User: A lone tryptophan sits in a loop at this site on a NUDIX domain-containing protein from Hyphomicrobiales. What makes a 64-residue minibinder suit the surface around it?

Target: MLLQRGMTFGVRIIALNAEGQVLLVRHGYTPGWHLPGGGVDYRETAEQAVRRELEEETGYRVAGGLTLRGLAYNTRQWKGDHVAVFHTAAVEKVRDVSPTFEIAEIGFFAPDALPEGTTKGTRARLTEWQTGQDVDPYWA

Starting binder: MSDKITIDLDELIELIMGDPDMEPLAPNIILKPNRDLEGGKVDVYFASPEARAAFEAILRRHRQ

Folding the sequences together gives this model.
Amino acid sequence: MLLQRGMTFGVRIIALNAEGQVLLVRHGYTPGWHLPGGGVDYRETAEQAVRRELEEETGYRVAGGLTLRGLAYNTRQWKGDHVAVFHTAAVEKVRDVSPTFEIAEIGFFAPDALPEGTTKGTRARLTEWQTGQDVDPYWA
Amino acid sequence: MSDKITIDLDELIELIMGDPDMEPLAPNIILKPNRDLEGGKVDVYFASPEARAAFEAILRRHRQ
């Protein structure tokens, strides 16, 4: 990963269980609940990054199809940041995760009953998915 | 809008992360997943011919 670059690129995933609940995380250093994800490393593809981040943060992995929902310019993070949003309708637990300084909590939630403190970006992505709309290319 | 360029997602990420001229271009492009092609293809739409030309120049030098 270059230390000095003009842009960064991240991935997020809408990952569902068989009951249609979405997997969310709460980081110890980031306020609120949000979709699993993180940055794309220099030597990996976006798909590899989203699979890696999901497993690392939650102990779940993609068990079905993985699709690209859309891309957005993320103005709330580092200037020039971009985010690819993925979706999967099937996950499987491959290990237990314990709370860490990075990941305080994980959980599955009905998309229409999200926990208090769910971030605006997470709510927007889930609403877009639920209503069949494209990802907003100018994610606020 | 009708003059899109289709690119592999991972190649697009390489441009975004590796070429600083992508930053000023970002407000003048729209990125959409290509729904007709599997395998992570992305359609790039441009606000102007100038934006398209700038993107093409970035892409050309990346592929050299």
């Amino acid at each position: 990963m270059l230390l000095q670059r003009g842009m960064t690129f991240g991935v997020r995933i809408i990952a569902l269980n068989a009951e249609g609940q979405v997997l969310l995380v709460r980081h110890g250093y980031t306020p609120g609940w949000h979709l699993p994800g993180g940055g794309v490393d220099y030597r990996e593809t976006a798909e590899q990054a989203v699979r890696r981040e999901l497993e690392e943060e939650t102990g779940y992995r993609v068990a079905g199809g993985l699709t690209l929902r859309g891309l957005a310019y993320n103005t709330r993070q580092w200037k020039g940041d971009h985010v690819a949003v993925f979706h999967t309708a099937a996950v499987e637990k491959v290990r237990d995760v314990s709370p860490t300084f990075e990941i305080a909590e994980i959980g599955f939630f009905a998309p229409d009953a999200l926990p208090e403190g769910t971030t605006k970006g997470t709510r927007a992505r889930l609403t877009e998915w639920q209503t069949g709309q494209d990802v907003d290319p100018y994610w606020a | 809008m009708s003059d899109k360029i289709t690119i592999d997602l991972d190649e697009l990420i390489e441009l975004i992360m590796g070429d600083p001229d992508m930053e000023p271009l970002a407000p003048n492009i729209i990125l959409k997943p290509n729904r007709d092609l599997e395998g992570g293809k992305v359609d790039v739409y441009f606000a102007s011919p100038e934006a398209r030309a700038a993107f093409e120049a970035i892409l050309r030098r990346h592929r050299q």

Advisor: Mutations offer clues, with each mutant compared against the baseline, the best design so far. All structures and effects on binding here come from computational prediction, not laboratory measurement.

User: What do A26N and L31W do together?

Advisor: The binder's A26, in helix 2, touches target Y73, and its L31, in strand 2, touches target L71. The mutant is predicted to bind worse. It has no reliable placement, so crowding by either larger side chain is only a guess.

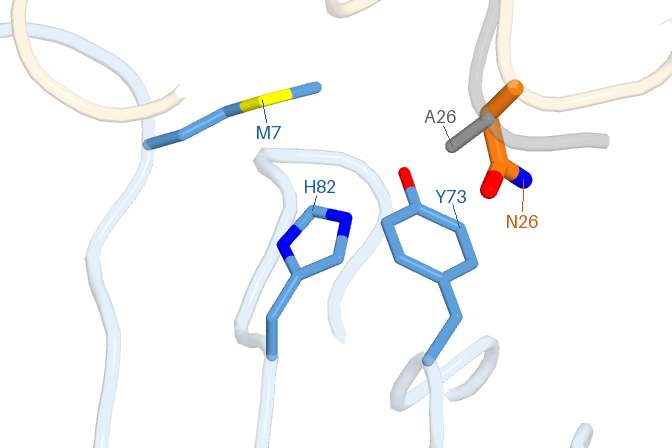
A26N, with the old side chain gray, the new one orange, and target M7, Y73 and H82 blue. Here and below, any dashes link polar atoms that lie close in one sampled model; the discussion ignores those that don't recur across predictions.

User: And I13L?

Advisor: I13, in the binder's first helix, rests against target F9. The mutation is computed to be unfavorable. Leucine is just as hydrophobic but branches differently, and without a trustworthy bound structure the cause stays open.

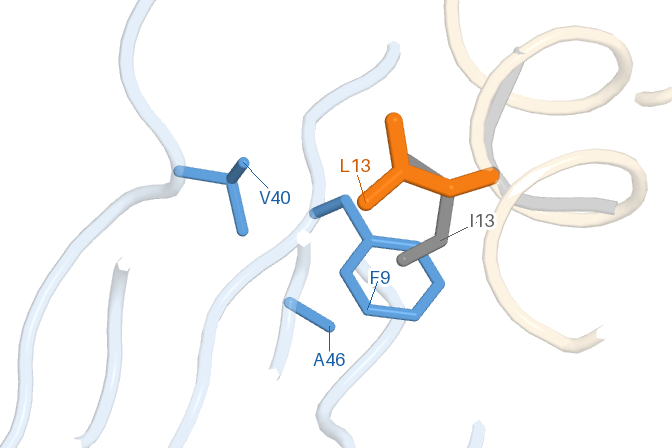
I13L near target F9, V40 and A46.

User: What about I16A?

Advisor: On the same helix, I16 contacts target M7, F9 and H82. With alanine, the design is predicted to bind worse. No dependable binding arrangement emerges; a methyl group is probably too short to fill that space.

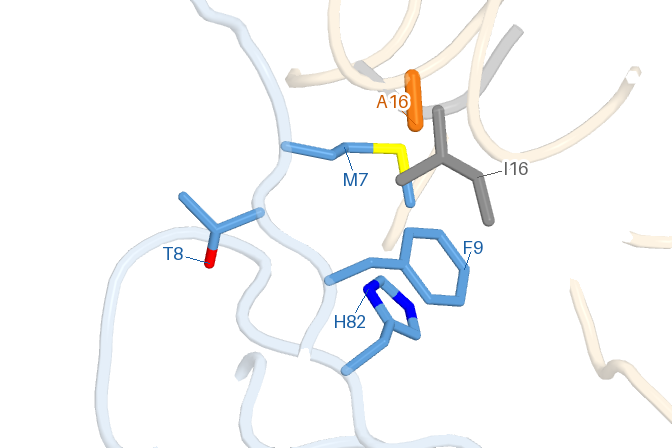
I16A beside target M7, T8, F9 and H82.

User: How does D10N with R35L fare?

Advisor: Binder D10 touches target T45 and hydrogen-bonds to the backbone of A46. Binder R35, in a loop, forms a salt bridge with target D134 but lies near the similarly charged R69. The pair is computed to be unfavorable. The binder's position is uncertain, and neither mutation can be blamed alone.

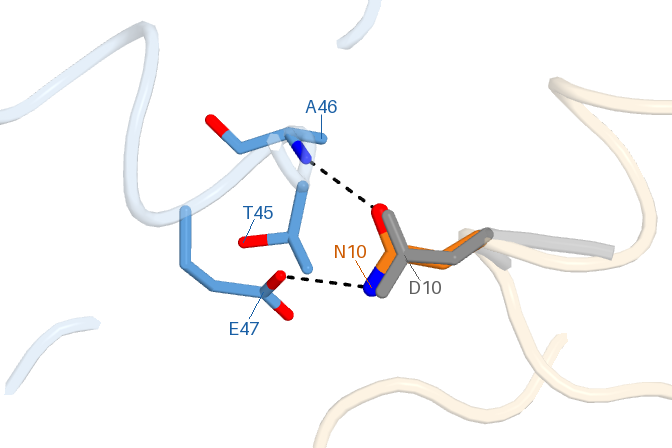
D10N with target T45, A46 and E47.

User: What if the only mutation is R35N?

Advisor: This gives up both arginine's attraction to target D134 and its repulsion from R69. The mutant is predicted to bind better and becomes the baseline. N35 touches target T67 and hydrogen-bonds to the backbone of L68. A neutral amide plausibly relieves the charge conflict while supplying a polar contact that leucine cannot.

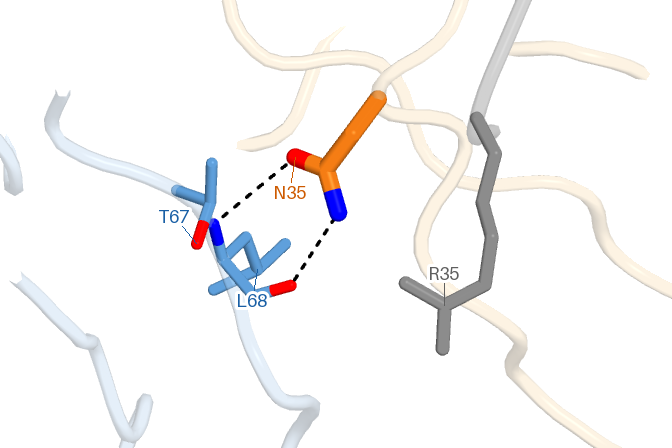
R35N near target T67 and L68, with the old binder superimposed on the new pose.

User: What happens with S2G, M17K and N35D?

Advisor: Binder S2 has no steady partner, and N35 has the contacts just described. M17, in helix 1, lies against target Q4, M7, T8 and F9, its backbone hydrogen-bonding to Q4 and R5. This combination is predicted to bind far worse. It cannot be placed reliably. Burying lysine could be costly, as could losing asparagine's hydrogen-bond donor.

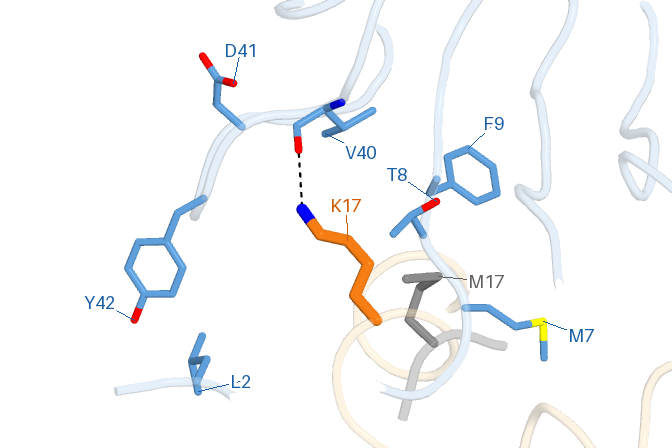
M17K among target residues including L2, M7, T8 and F9.

User: And I13V together with G40F?

Advisor: Binder I13 touches target F9, while G40, in a binder loop, makes no lasting contact. The pair is computed to be favorable and is carried forward. The binder shifts, V13 still meets F9, and F40 settles against target E47, L66, T67, L68 and F86. The ring's new packing is the likely benefit, though this mutant alone cannot separate the mutations.

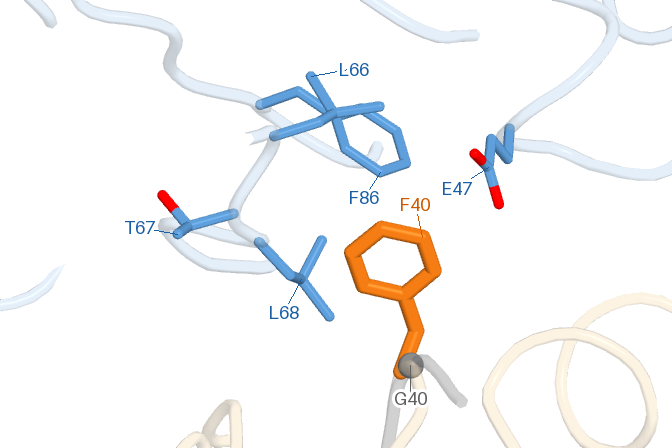
G40F with target E47, L66, T67, L68 and F86.

User: What does P33G do?

Advisor: P33, in the binder's second strand, sits on the target strand at L68, R69 and G70. The glycine version is predicted to bind worse. G33 only grazes those residues, although binder L31 gains a backbone hydrogen bond with target L71. Proline's ring probably provides both packing and rigidity.

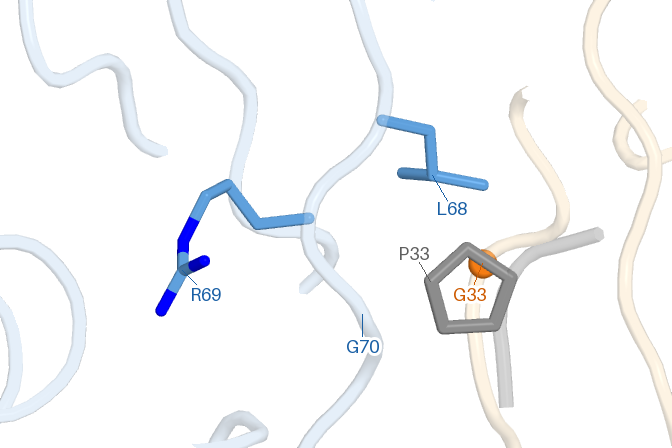
P33G opposite target L68, R69 and G70.

User: What about the reversal, V13I?

Advisor: The baseline's valine contacts target F9. Restoring isoleucine is computed to be favorable, giving a new baseline. I13 keeps F9 as the binder shifts, bringing its L9 onto target L71 and its M17 onto target M7 and T8. The extra carbon may seat the helix better, which suggests that G40F accounts for the earlier gain.

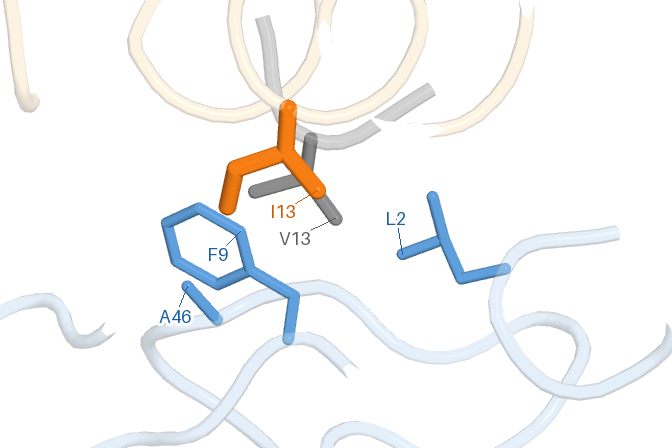
V13I near target L2, F9 and A46.

User: How do K4P, L15V and E38P fare?

Advisor: Binder K4 and E38 lie in loops and L15 in helix 1, all without steady target contact. The mutant is predicted to bind better, so all three join the baseline. The new residues also stay off the target, though binder L31 now reaches target Y73. Prolines might stiffen the loops, but direct contacts at these positions do not explain the result.

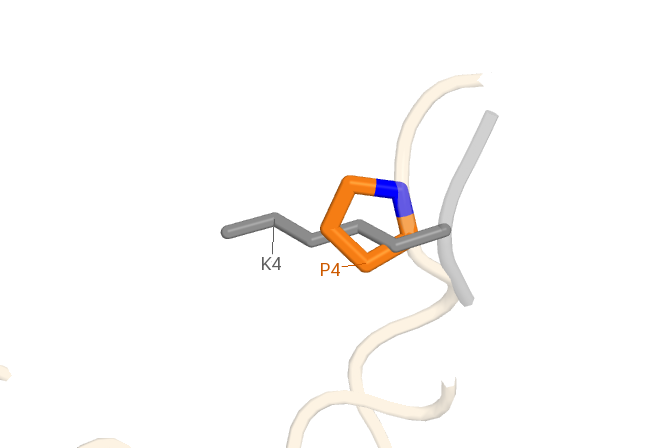
K4P, with no target residue close enough to draw.

User: And I13W?

Advisor: Isoleucine's partner is still target F9. The mutation is computed to be roughly neutral, and the baseline keeps I13. W13 reaches target F9, L71, H82 and A84, but binder L9 loses target F86, and binder M17 loses target M7 and T8. Gains and losses may cancel.

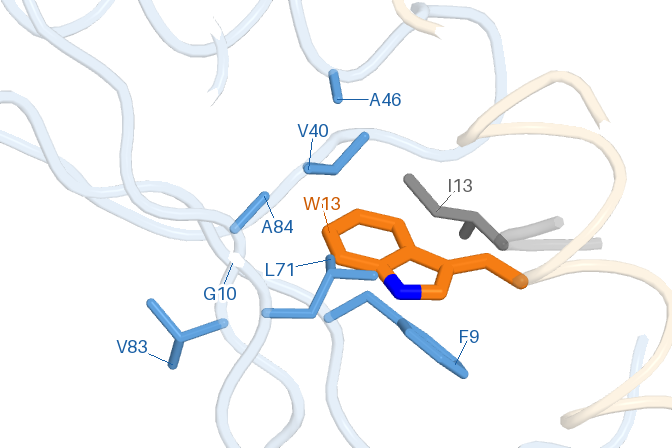
W13 replacing I13 amid target residues including F9, L71 and A84.

User: What comes of N28H with N35F?

Advisor: Of these binder loop residues, N28 has no regular partner, while N35 hydrogen-bonds to the backbone of target L68. Together the mutations are computed to be unfavorable. H28 finds no partner either, and F35 hardly reaches L68. The missing hydrogen bond is a plausible cause, though it is not isolated.

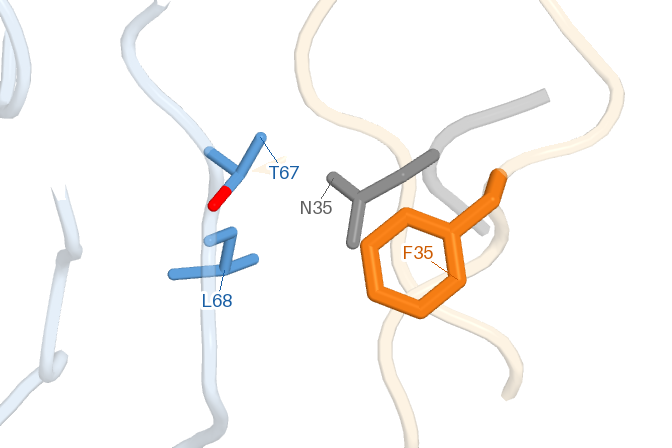
N35F beside target T67 and L68.

User: What about I13Y, M22Y and F40I?

Advisor: Binder I13 touches target F9, and M22, in helix 2, touches the target's loop tryptophan, W78. Binder F40 covers target E47, L66, T67 and F86. This mutant is predicted to bind far worse. Y13 meets target F9 and V40, and Y22 meets target M7 and hydrogen-bonds to H82. I40 touches only target E47 and L68, and binder D10 loses its hydrogen bond. Reduced packing at position 40 and the departure from W78 may both contribute.

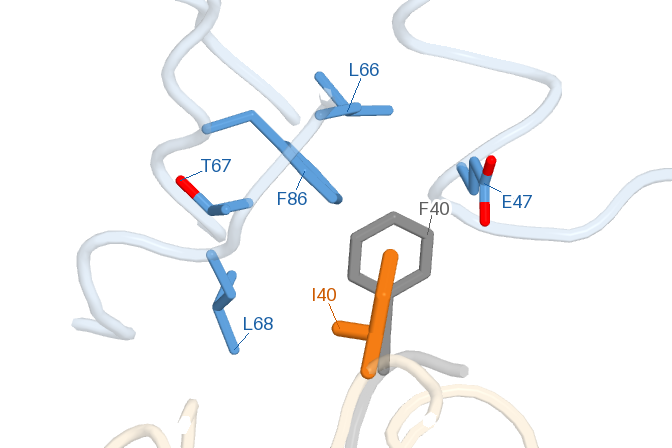
F40I with target E47, L66, T67, L68 and F86.

User: How does P33L compare?

Advisor: The binder's proline spans target L68, R69 and G70. Leucine is computed to be strongly unfavorable. It keeps L68 and R69 but loses G70, and the binder shifts, parting its L9 from target F86 and its I16 from target W78. Taken with glycine, this suggests the position needs proline's compact shape and constrained backbone.

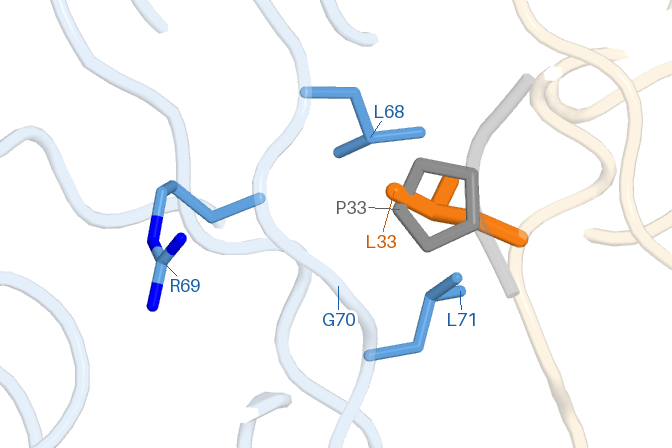
P33L along target L68, R69, G70 and L71.

User: And M17Y with I29D?

Advisor: Binder M17 nestles among target L2, Q4, M7, T8 and F9, while I29, in strand 2, just brushes target Y73. The double mutant is predicted to bind worse. Y17 contacts target L3, M7, F9 and G80 and hydrogen-bonds to G80 and H82, while D29 has no stable contact. Binder I16 and M22 both lose target W78, which may outweigh the new bonds.

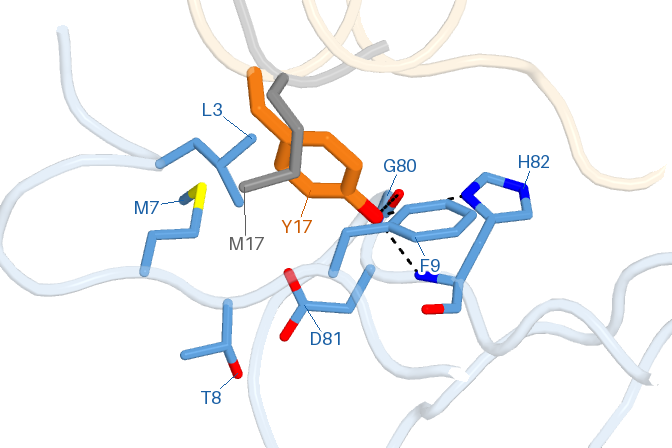
M17Y among target residues including L3, M7, F9, G80 and H82.

User: What do V15L and F40K do?

Advisor: Binder V15 has no consistent contact, and F40 lies against target E47, L66, T67 and F86. The pair is computed to be unfavorable. L15 stays off the target. K40 forms a salt bridge with E47, hydrogen-bonds to the backbone of L66, and touches L66 and F86. These bonds may not repay the loss of aromatic packing, though reverting position 15 could also matter.

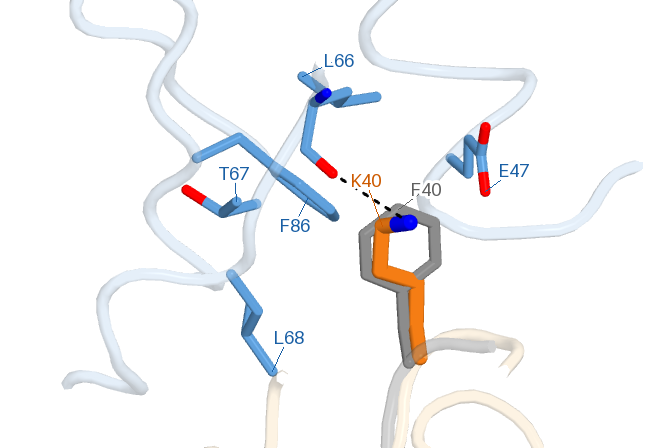
F40K near target E47, L66, T67, L68 and F86.

User: Which design is best overall, and what does this target want?

Advisor: The design carrying K4P, L15V, R35N, E38P and G40F is predicted to bind far better than the start, with a confidently modelled interface.

Final binder: MSDPITIDLDELIEVIMGDPDMEPLAPNIILKPNNDLPGFKVDVYFASPEARAAFEAILRRHRQ

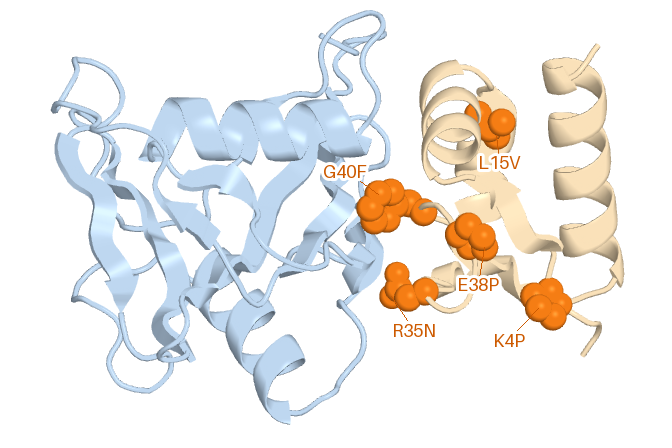
The final complex, with the target pale blue, the binder pale orange, and side chains that differ from the start as orange spheres.

The predictions favor a hydrophobic face on the binder's first helix: L9 against target A46, L68, L71 and F86, I13 against F9, I16 against W78 and H82, and flexible M17 along the target's N-terminal stretch. Binder D10 adds a hydrogen bond to the backbone of target A46. Helix 2 covers target W78, binder L31 and V42 share target L71, and binder K32 pairs with target D134.

Along the target strand around L68, they favor a compact proline at binder position 33, a neutral hydrogen-bonding amide at 35 and an aromatic ring at 40. They disfavor leucine or valine at 13, alanine at 16, glycine or leucine at 33, and arginine at 35. Lysine at 17 or 40 also looks unpromising, though only combined mutations support that. Extra contacts bring no predicted gain in several mutants that give up existing packing to make them.